Designing a nanobody against the bacterial ribonuclease P protein

How do you bind a surface where exposed aromatic rings and a methionine lie among both acidic and basic side chains? A partner has to cover the greasy parts without stranding a charge away from water. That is the problem posed by our target, the protein component of bacterial ribonuclease P. All the structures and binding effects described here come from computation, and none has been measured.

The target sequence: MLPKANRLQKEKEFERIFNAGRWGGGAFISLKYAKNEDGGRAKIGFMVGSKVAKSAVKRNAVKRKMREVVRLLNKKGKILGGLDIIFIAKPEILGKTYHEIEEDIKFALHKAKILK

The starting nanobody: QVQLVESGGGLVQAGGSLRLSCGASGTFSYIIEAGWYRQASGKQRELVASIYGNGSTTYADSVKGRFTISRDNAKNTVYLQMNSLKPEDTAVYYCKAEVFRKLRLDDYWGQGTQVTVSS

Co-folded model of the target and the binder:
Amino acid sequence: MLPKANRLQKEKEFERIFNAGRWGGGAFISLKYAKNEDGGRAKIGFMVGSKVAKSAVKRNAVKRKMREVVRLLNKKGKILGGLDIIFIAKPEILGKTYHEIEEDIKFALHKAKILK
Amino acid sequence: QVQLVESGGGLVQAGGSLRLSCGASGTFSYIIEAGWYRQASGKQRELVASIYGNGSTTYADSVKGRFTISRDNAKNTVYLQMNSLKPEDTAVYYCKAEVFRKLRLDDYWGQGTQVTVSS
């Protein structure tokens, strides 16, 4: 998965980004992102809410696809540092292929000027 | 659990004003987005206005300039100020909140409050 240093894990970390951050997104993925306090590596989180799917199995499957896309982009140095980012799935993501998710994530990051 | 309770509905003459309130209670970390939806008899429920935690707002075209959504984070309350009311605004108004709690996002709905605008 993402390196530990790149993971949002604590509830308080998510709250800060929701409060202070800016919205972005694409067709079926939303972003919430904010400057981090130390200018360090991007911390990244993923959310798939109950409005997307009632089944935890389905929500986790979507989340895994999103994580893998972002993991590869991060590994390639494509994600701007100094920002923390939450990726949030919209209901329309159900049934989308890995490639479609990849393209929408890239589009959303490019539009937000986060993609190097 | 989260509970949403609406108040402030009622009967008002066209051109009048009402203020709806939606109080949120229960165990939660943060309300990410809250909004008002309405459903007129025989029609589908539609978004009226929404507000995010950072204060960003969205309005349906039919209510722009007449309705104002606001929130009081200290009281966990969302308001809809409705001015220049028209008979077409007659509907049941529902509060909805998207709540972040324990690393989950879940939607909650209120029971609704009737707004009736007489001509």

Residues are numbered sequentially along each chain, without an antibody scheme. In the starting model, the binder's CDR1 and CDR2 loops meet target Phe18, Asn19 and Trp23. From CDR3, binder Phe100 lies against target Glu11, Phe14, Glu15, Phe18 and Met47. Each step mutates the template, meaning the best nanobody so far.

1. We begin with p.Tyr52Met/p.Arg104Trp. Binder Tyr52, in CDR2, rests on target Trp23, while Arg104, in CDR3, sits near the like charge of target Arg59. Predicted binding is essentially unchanged, so the template stays. The new tryptophan lies against Arg59, and the methionine only grazes target Ser30. Relief of repulsion may offset a lost aromatic contact, but this step cannot separate the two.

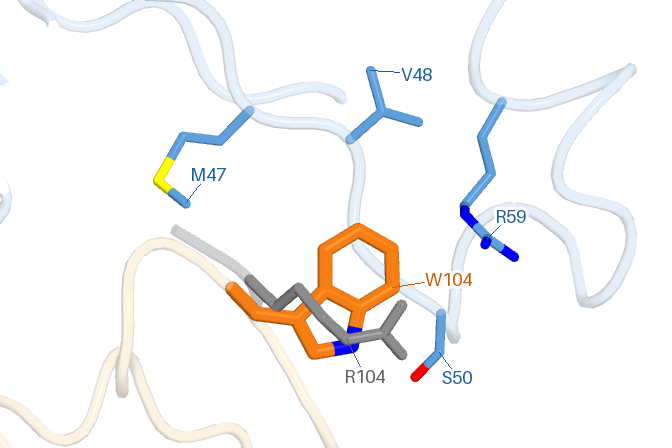
The p.Arg104Trp site, with the old side chain in gray, the new one in orange, and target Met47, Val48, Ser50 and Arg59 in blue. These views use one predicted model apiece and draw its polar contacts as dashes; the text goes by what most predictions agree on, which may be fewer bonds.

2. Next comes p.Leu105Val, in CDR3. The leucine touches target Met47, and its backbone hydrogen-bonds to the backbone of target Ser50. The mutation is predicted to weaken binding, and we leave it behind. No reliable pose emerges, but valine is shorter and branches closer to the backbone, so it may fail to reach the methionine.

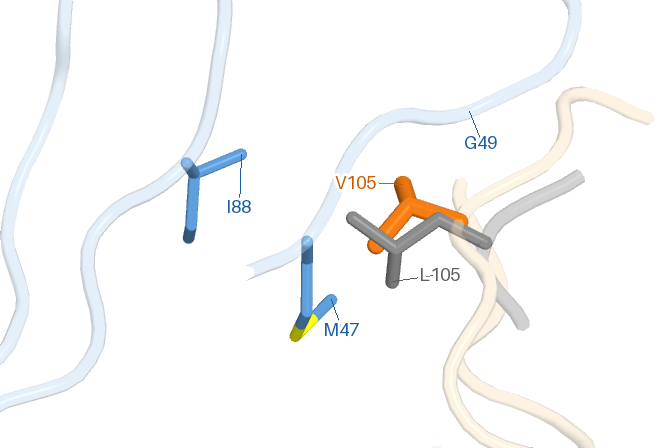
The p.Leu105Val site with target Met47, Gly49 and Ile88.

3. With p.Leu105Ala, a methyl group replaces that same leucine side chain beside target Met47. Predicted binding is much weaker, and leucine stays. The model is too uncertain for us to read contacts, though the larger penalty would fit a larger loss of nonpolar surface.

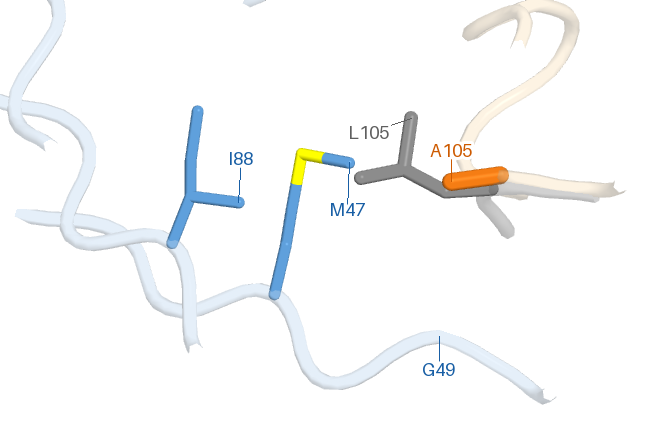
Target Met47, Gly49 and Ile88 around p.Leu105Ala.

4. Now consider p.Glu98Leu, which replaces a CDR3 glutamate that forms a salt bridge with target Lys51. The calculation shows no real preference, and the template stands. The leucine finds no lasting contact, but binder Asp107 now pairs with Lys51, which may compensate for the missing acid.

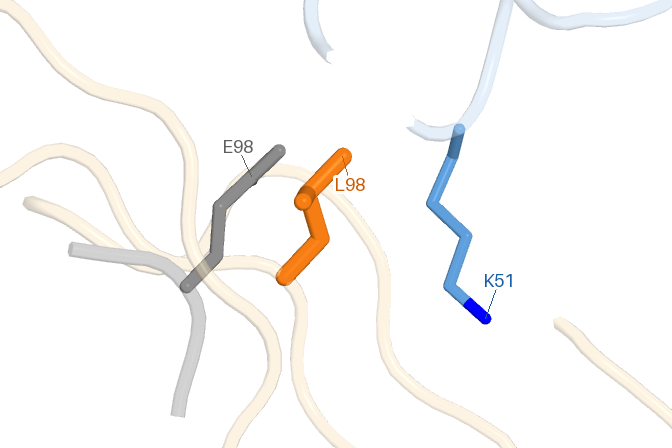
The p.Glu98Leu site with target Lys51.

5. The mutation p.Leu105Gly removes the side chain that meets target Met47, at the residue whose backbone bonds to target Ser50. It is strongly disfavored by the calculation and is dropped. There is no dependable pose to inspect. Glycine probably gives up the packing and loosens the loop as well.

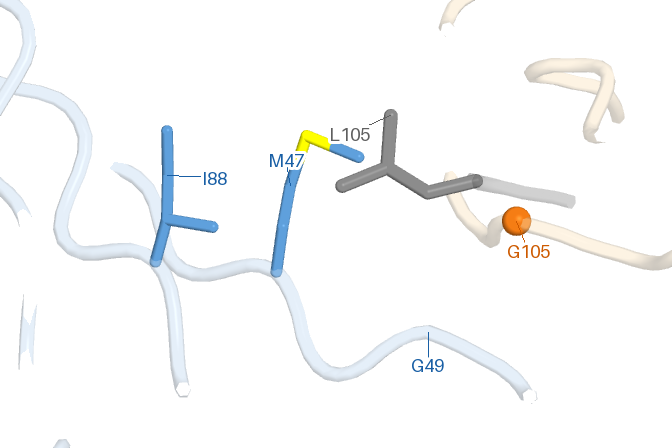
The p.Leu105Gly site beside target Met47, Gly49 and Ile88.

6. In p.Arg101Gly, glycine replaces a CDR3 arginine that only brushes target Glu11. Predicted binding is stronger, and this becomes the template. The glycine makes just as little contact, but CDR1 changes partners: binder Ser29 gains packing and a hydrogen bond with target Glu15, and binder Tyr30 trades its hydrogen bond to target Asn19 for one to Trp23. The benefit may therefore be indirect, through how the loops settle.

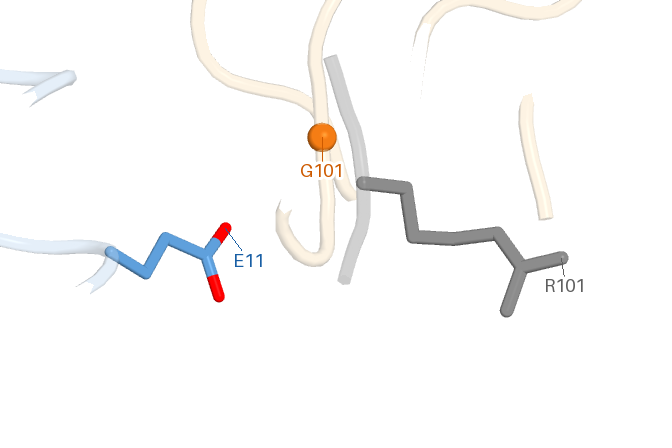
The p.Arg101Gly site with target Glu11.

7. We turn to p.Val99Ile, at a CDR3 position with no persistent target contact. The calculation favors it, and it joins Gly101 in the template. Isoleucine makes no lasting contact either. Elsewhere, the backbone bond from binder Leu105 to target Ser50 is recovered, while binder Tyr30 loses its bond to target Trp23 and binder Phe100 leaves target Glu11. These contacts do not clearly explain the gain; perhaps the extra carbon supports the loop internally.

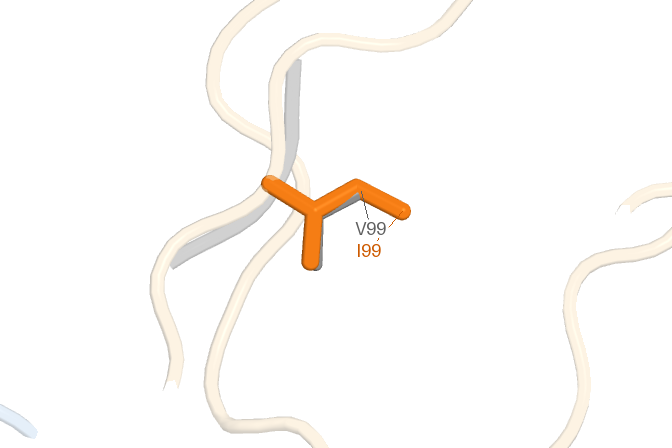
The p.Val99Ile site, with no target residue near enough to draw.

8. The pair p.Gly101Arg/p.Lys102Arg restores one CDR3 arginine and adds another. Binder Gly101 skims target Glu11, and Lys102 hydrogen-bonds to it through the backbone. Together the mutations are predicted to strengthen binding, and both are carried forward. Those two contacts persist, and some starting features return: binder Phe100 meets target Glu11, binder Asp106 bonds to target Ser50, and binder Arg104 nears target Arg59. The loop may be better seated, though neither mutation can take the credit alone. Glycine at 101 is evidently dispensable in this setting.

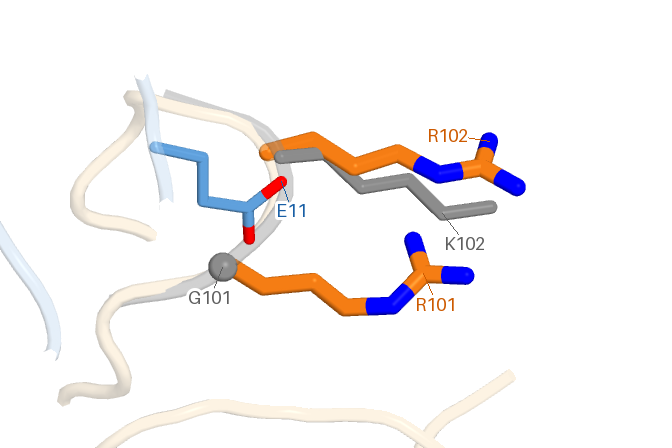
The p.Gly101Arg/p.Lys102Arg pair with target Glu11.

9. With p.Glu98Asp, we shorten an acid that both lies against target Lys51 and forms a salt bridge with it. Predicted binding is weaker, so glutamate remains. Aspartate keeps the bridge but loses the packing, and binder Leu105 loses contact with target Met47. Since leucine was tolerated at 98 on an earlier template, length may matter more than charge here, with a short acid perhaps tugging the loop out of place.

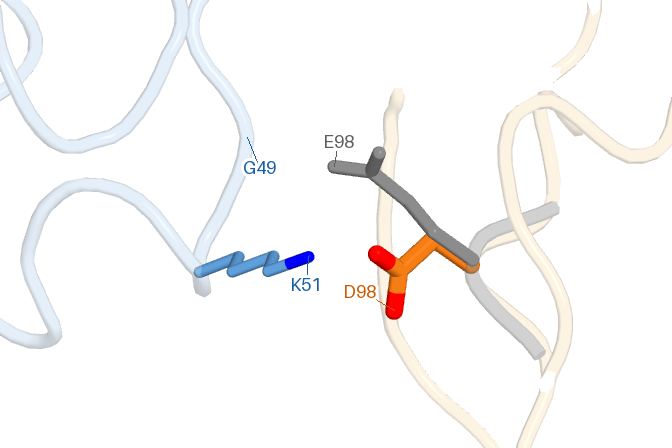
Target Gly49 and Lys51 near p.Glu98Asp.

10. This step is p.Tyr52His/p.Leu105Glu. In the template, the tyrosine touches target Trp23, Ser30 and Lys90 and hydrogen-bonds to Ser30. The leucine covers target Met47 and Gly49 and has its backbone bond to Ser50. The pair is predicted to weaken binding greatly and is set aside. Histidine retains only Trp23. Glutamate still meets Met47 and Gly49, but bonds to the backbone of target Val48 in place of Ser50. A charge on this nonpolar patch is probably costly, although either mutation could contribute.

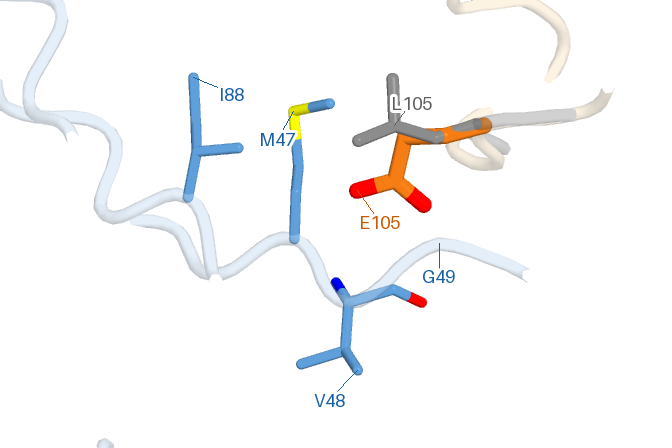
The p.Leu105Glu site with target Met47, Val48, Gly49 and Ile88.

11. In CDR1, p.Glu33Arg reverses the charge of a residue salt-bridged to target Lys51. The calculation heavily disfavors it, and we keep glutamate. Arginine puts a positive charge beside the lysine, and binder Tyr52 loses its hold on target Ser30. Turning attraction into repulsion is the likely cause.

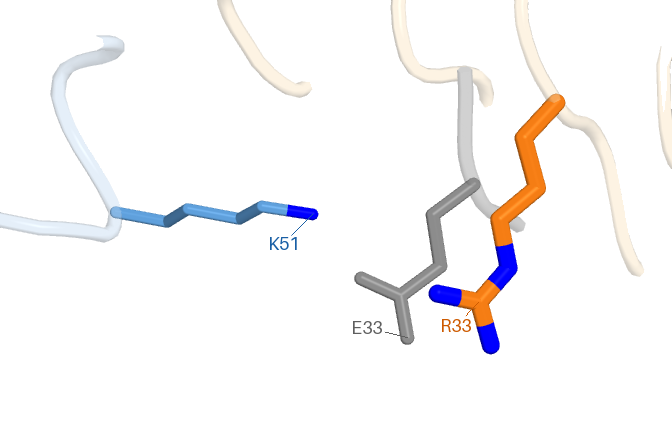
The p.Glu33Arg site with target Lys51.

12. Now take p.Ile32Gly/p.Asn54Arg. The CDR1 isoleucine leans on target Phe18, and the CDR2 asparagine on target Trp23. Predicted binding is far weaker, and neither mutation is kept. Without a trustworthy pose, we can only suggest lost nonpolar contact at Phe18, crowding at Trp23, or both.

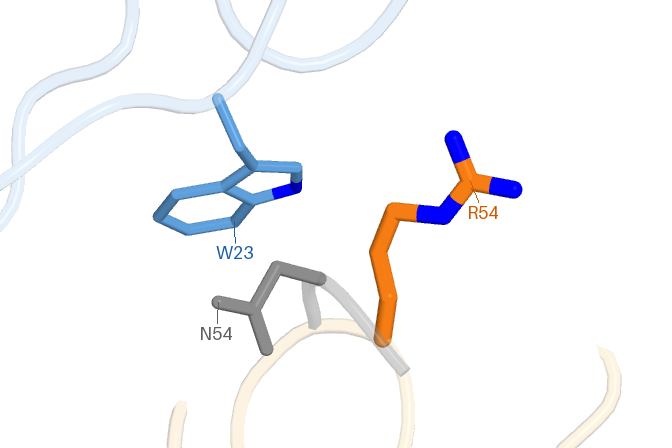
Target Trp23 beside p.Asn54Arg.

13. The mutation p.Ser29Gly removes a CDR1 side chain where the binder hydrogen-bonds to target Glu11 and Glu15. Predicted binding hardly moves, and the template is retained. Glycine has no stable contact, and binder Tyr30 stops resting on target Trp23. The serine's bonds may bring little net benefit, since water can also satisfy these acids.

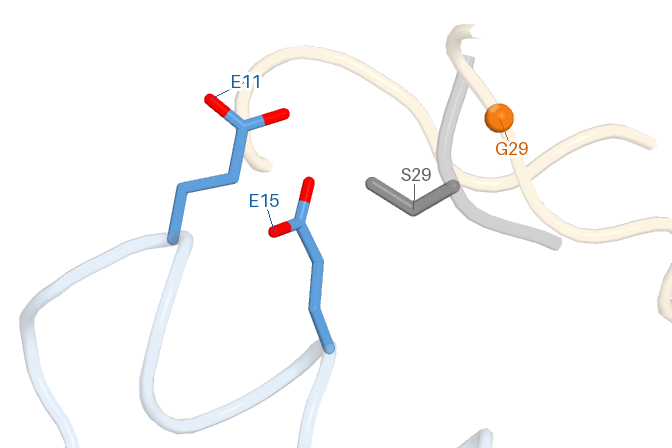
The p.Ser29Gly site with target Glu11 and Glu15.

14. With p.Ser29Asn, an amide replaces the same serine next to target Glu11 and Glu15. The calculation rates the two about equally, so serine stays. Asparagine makes no enduring contact, again suggesting that these hydrogen bonds contribute little.

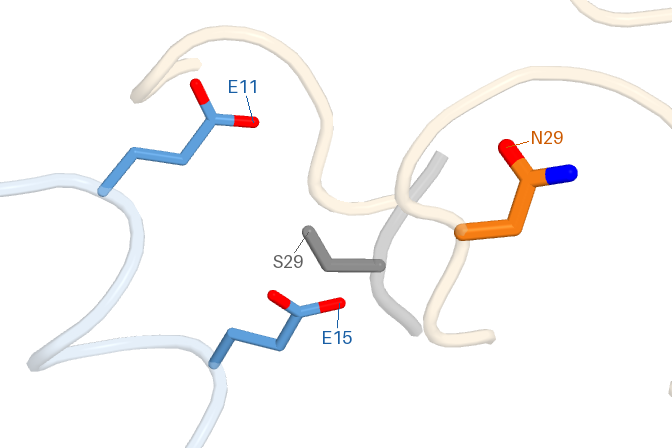
Target Glu11 and Glu15 near p.Ser29Asn.

15. In CDR3, p.Leu103Val shortens a side chain lying against Glu11 and Phe14 on a target helix. The predicted effect is neutral, and the template is unchanged. Valine reaches both residues, which probably explains why this position accepts a swap that position 105 does not.

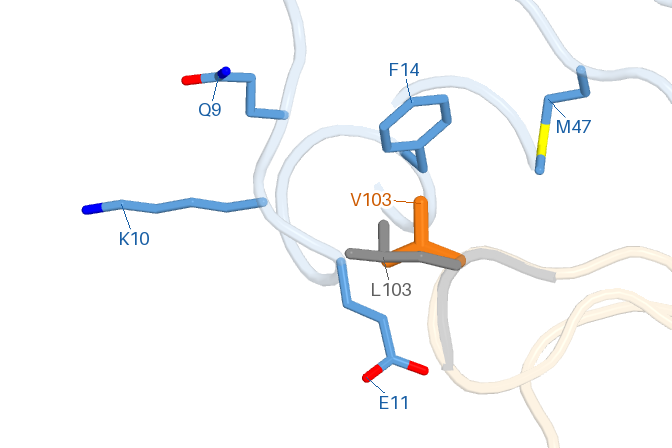
The p.Leu103Val site with target Gln9, Lys10, Glu11, Phe14 and Met47.

16. Here p.Tyr52Met is made alone, replacing the ring that spans target Trp23, Ser30 and Lys90. It is disfavored by the calculation, and tyrosine stays. Methionine touches only Trp23, and binder Tyr30 loses its packing there. Like histidine, methionine seems unable to match tyrosine's reach and hydroxyl group. The neutral result in step 1 could reflect compensation by binder Trp104, or simply the different template.

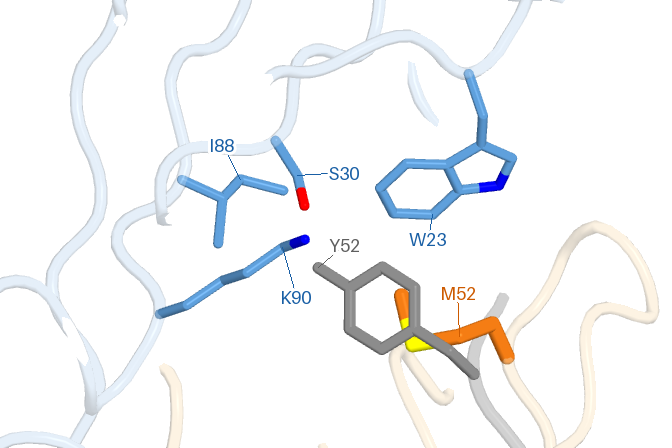
The p.Tyr52Met site with target Trp23, Ser30, Ile88 and Lys90.

The best design overall is the template from step 8. Because Arg101 is restored, it differs from the start only by p.Val99Ile/p.Lys102Arg. Its predicted binding is much stronger than that of the starting nanobody, and its interface is modelled with confidence.

The final sequence: QVQLVESGGGLVQAGGSLRLSCGASGTFSYIIEAGWYRQASGKQRELVASIYGNGSTTYADSVKGRFTISRDNAKNTVYLQMNSLKPEDTAVYYCKAEIFRRLRLDDYWGQGTQVTVSS

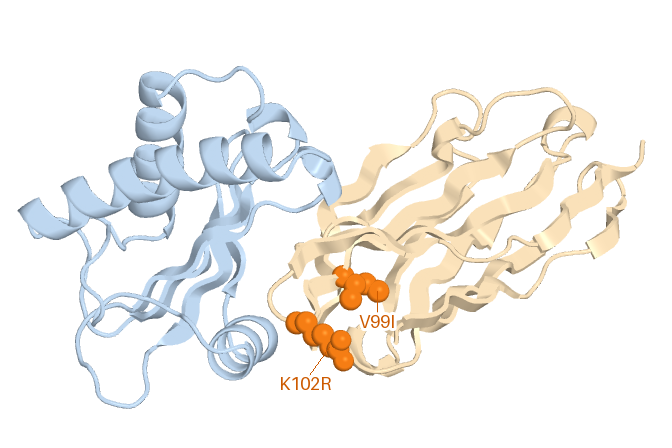
The whole final complex, with the target in pale blue, the binder in pale orange, and side chains that differ from the start as orange spheres.

So what does this target want? The predictions favor nonpolar cover for its exposed hydrophobic residues, most clearly a leucine at binder position 105, over target Met47 and with its backbone paired to Ser50. Binder Phe100, Tyr30 and Ile32 surround target Phe18 in the model, though none is tested alone. The calculation also prefers tyrosine at binder 52, across target Trp23 and Ser30, and glutamate at binder 33, facing target Lys51. At binder 98, beside the same lysine, glutamate is preferred to aspartate. Within CDR3, it favors Ile99 and the Arg101–Arg102 pair, probably for their effect on the loop's shape.

Binder position 29 is tolerant, and 103 accepts either leucine or valine. The predictions argue against shrinking Leu105, replacing Tyr52 with methionine, or placing a positive charge at 33. Less certainly, because the evidence comes from paired mutations, they also discourage an acid at 105, histidine at 52, glycine at 32 and arginine at 54.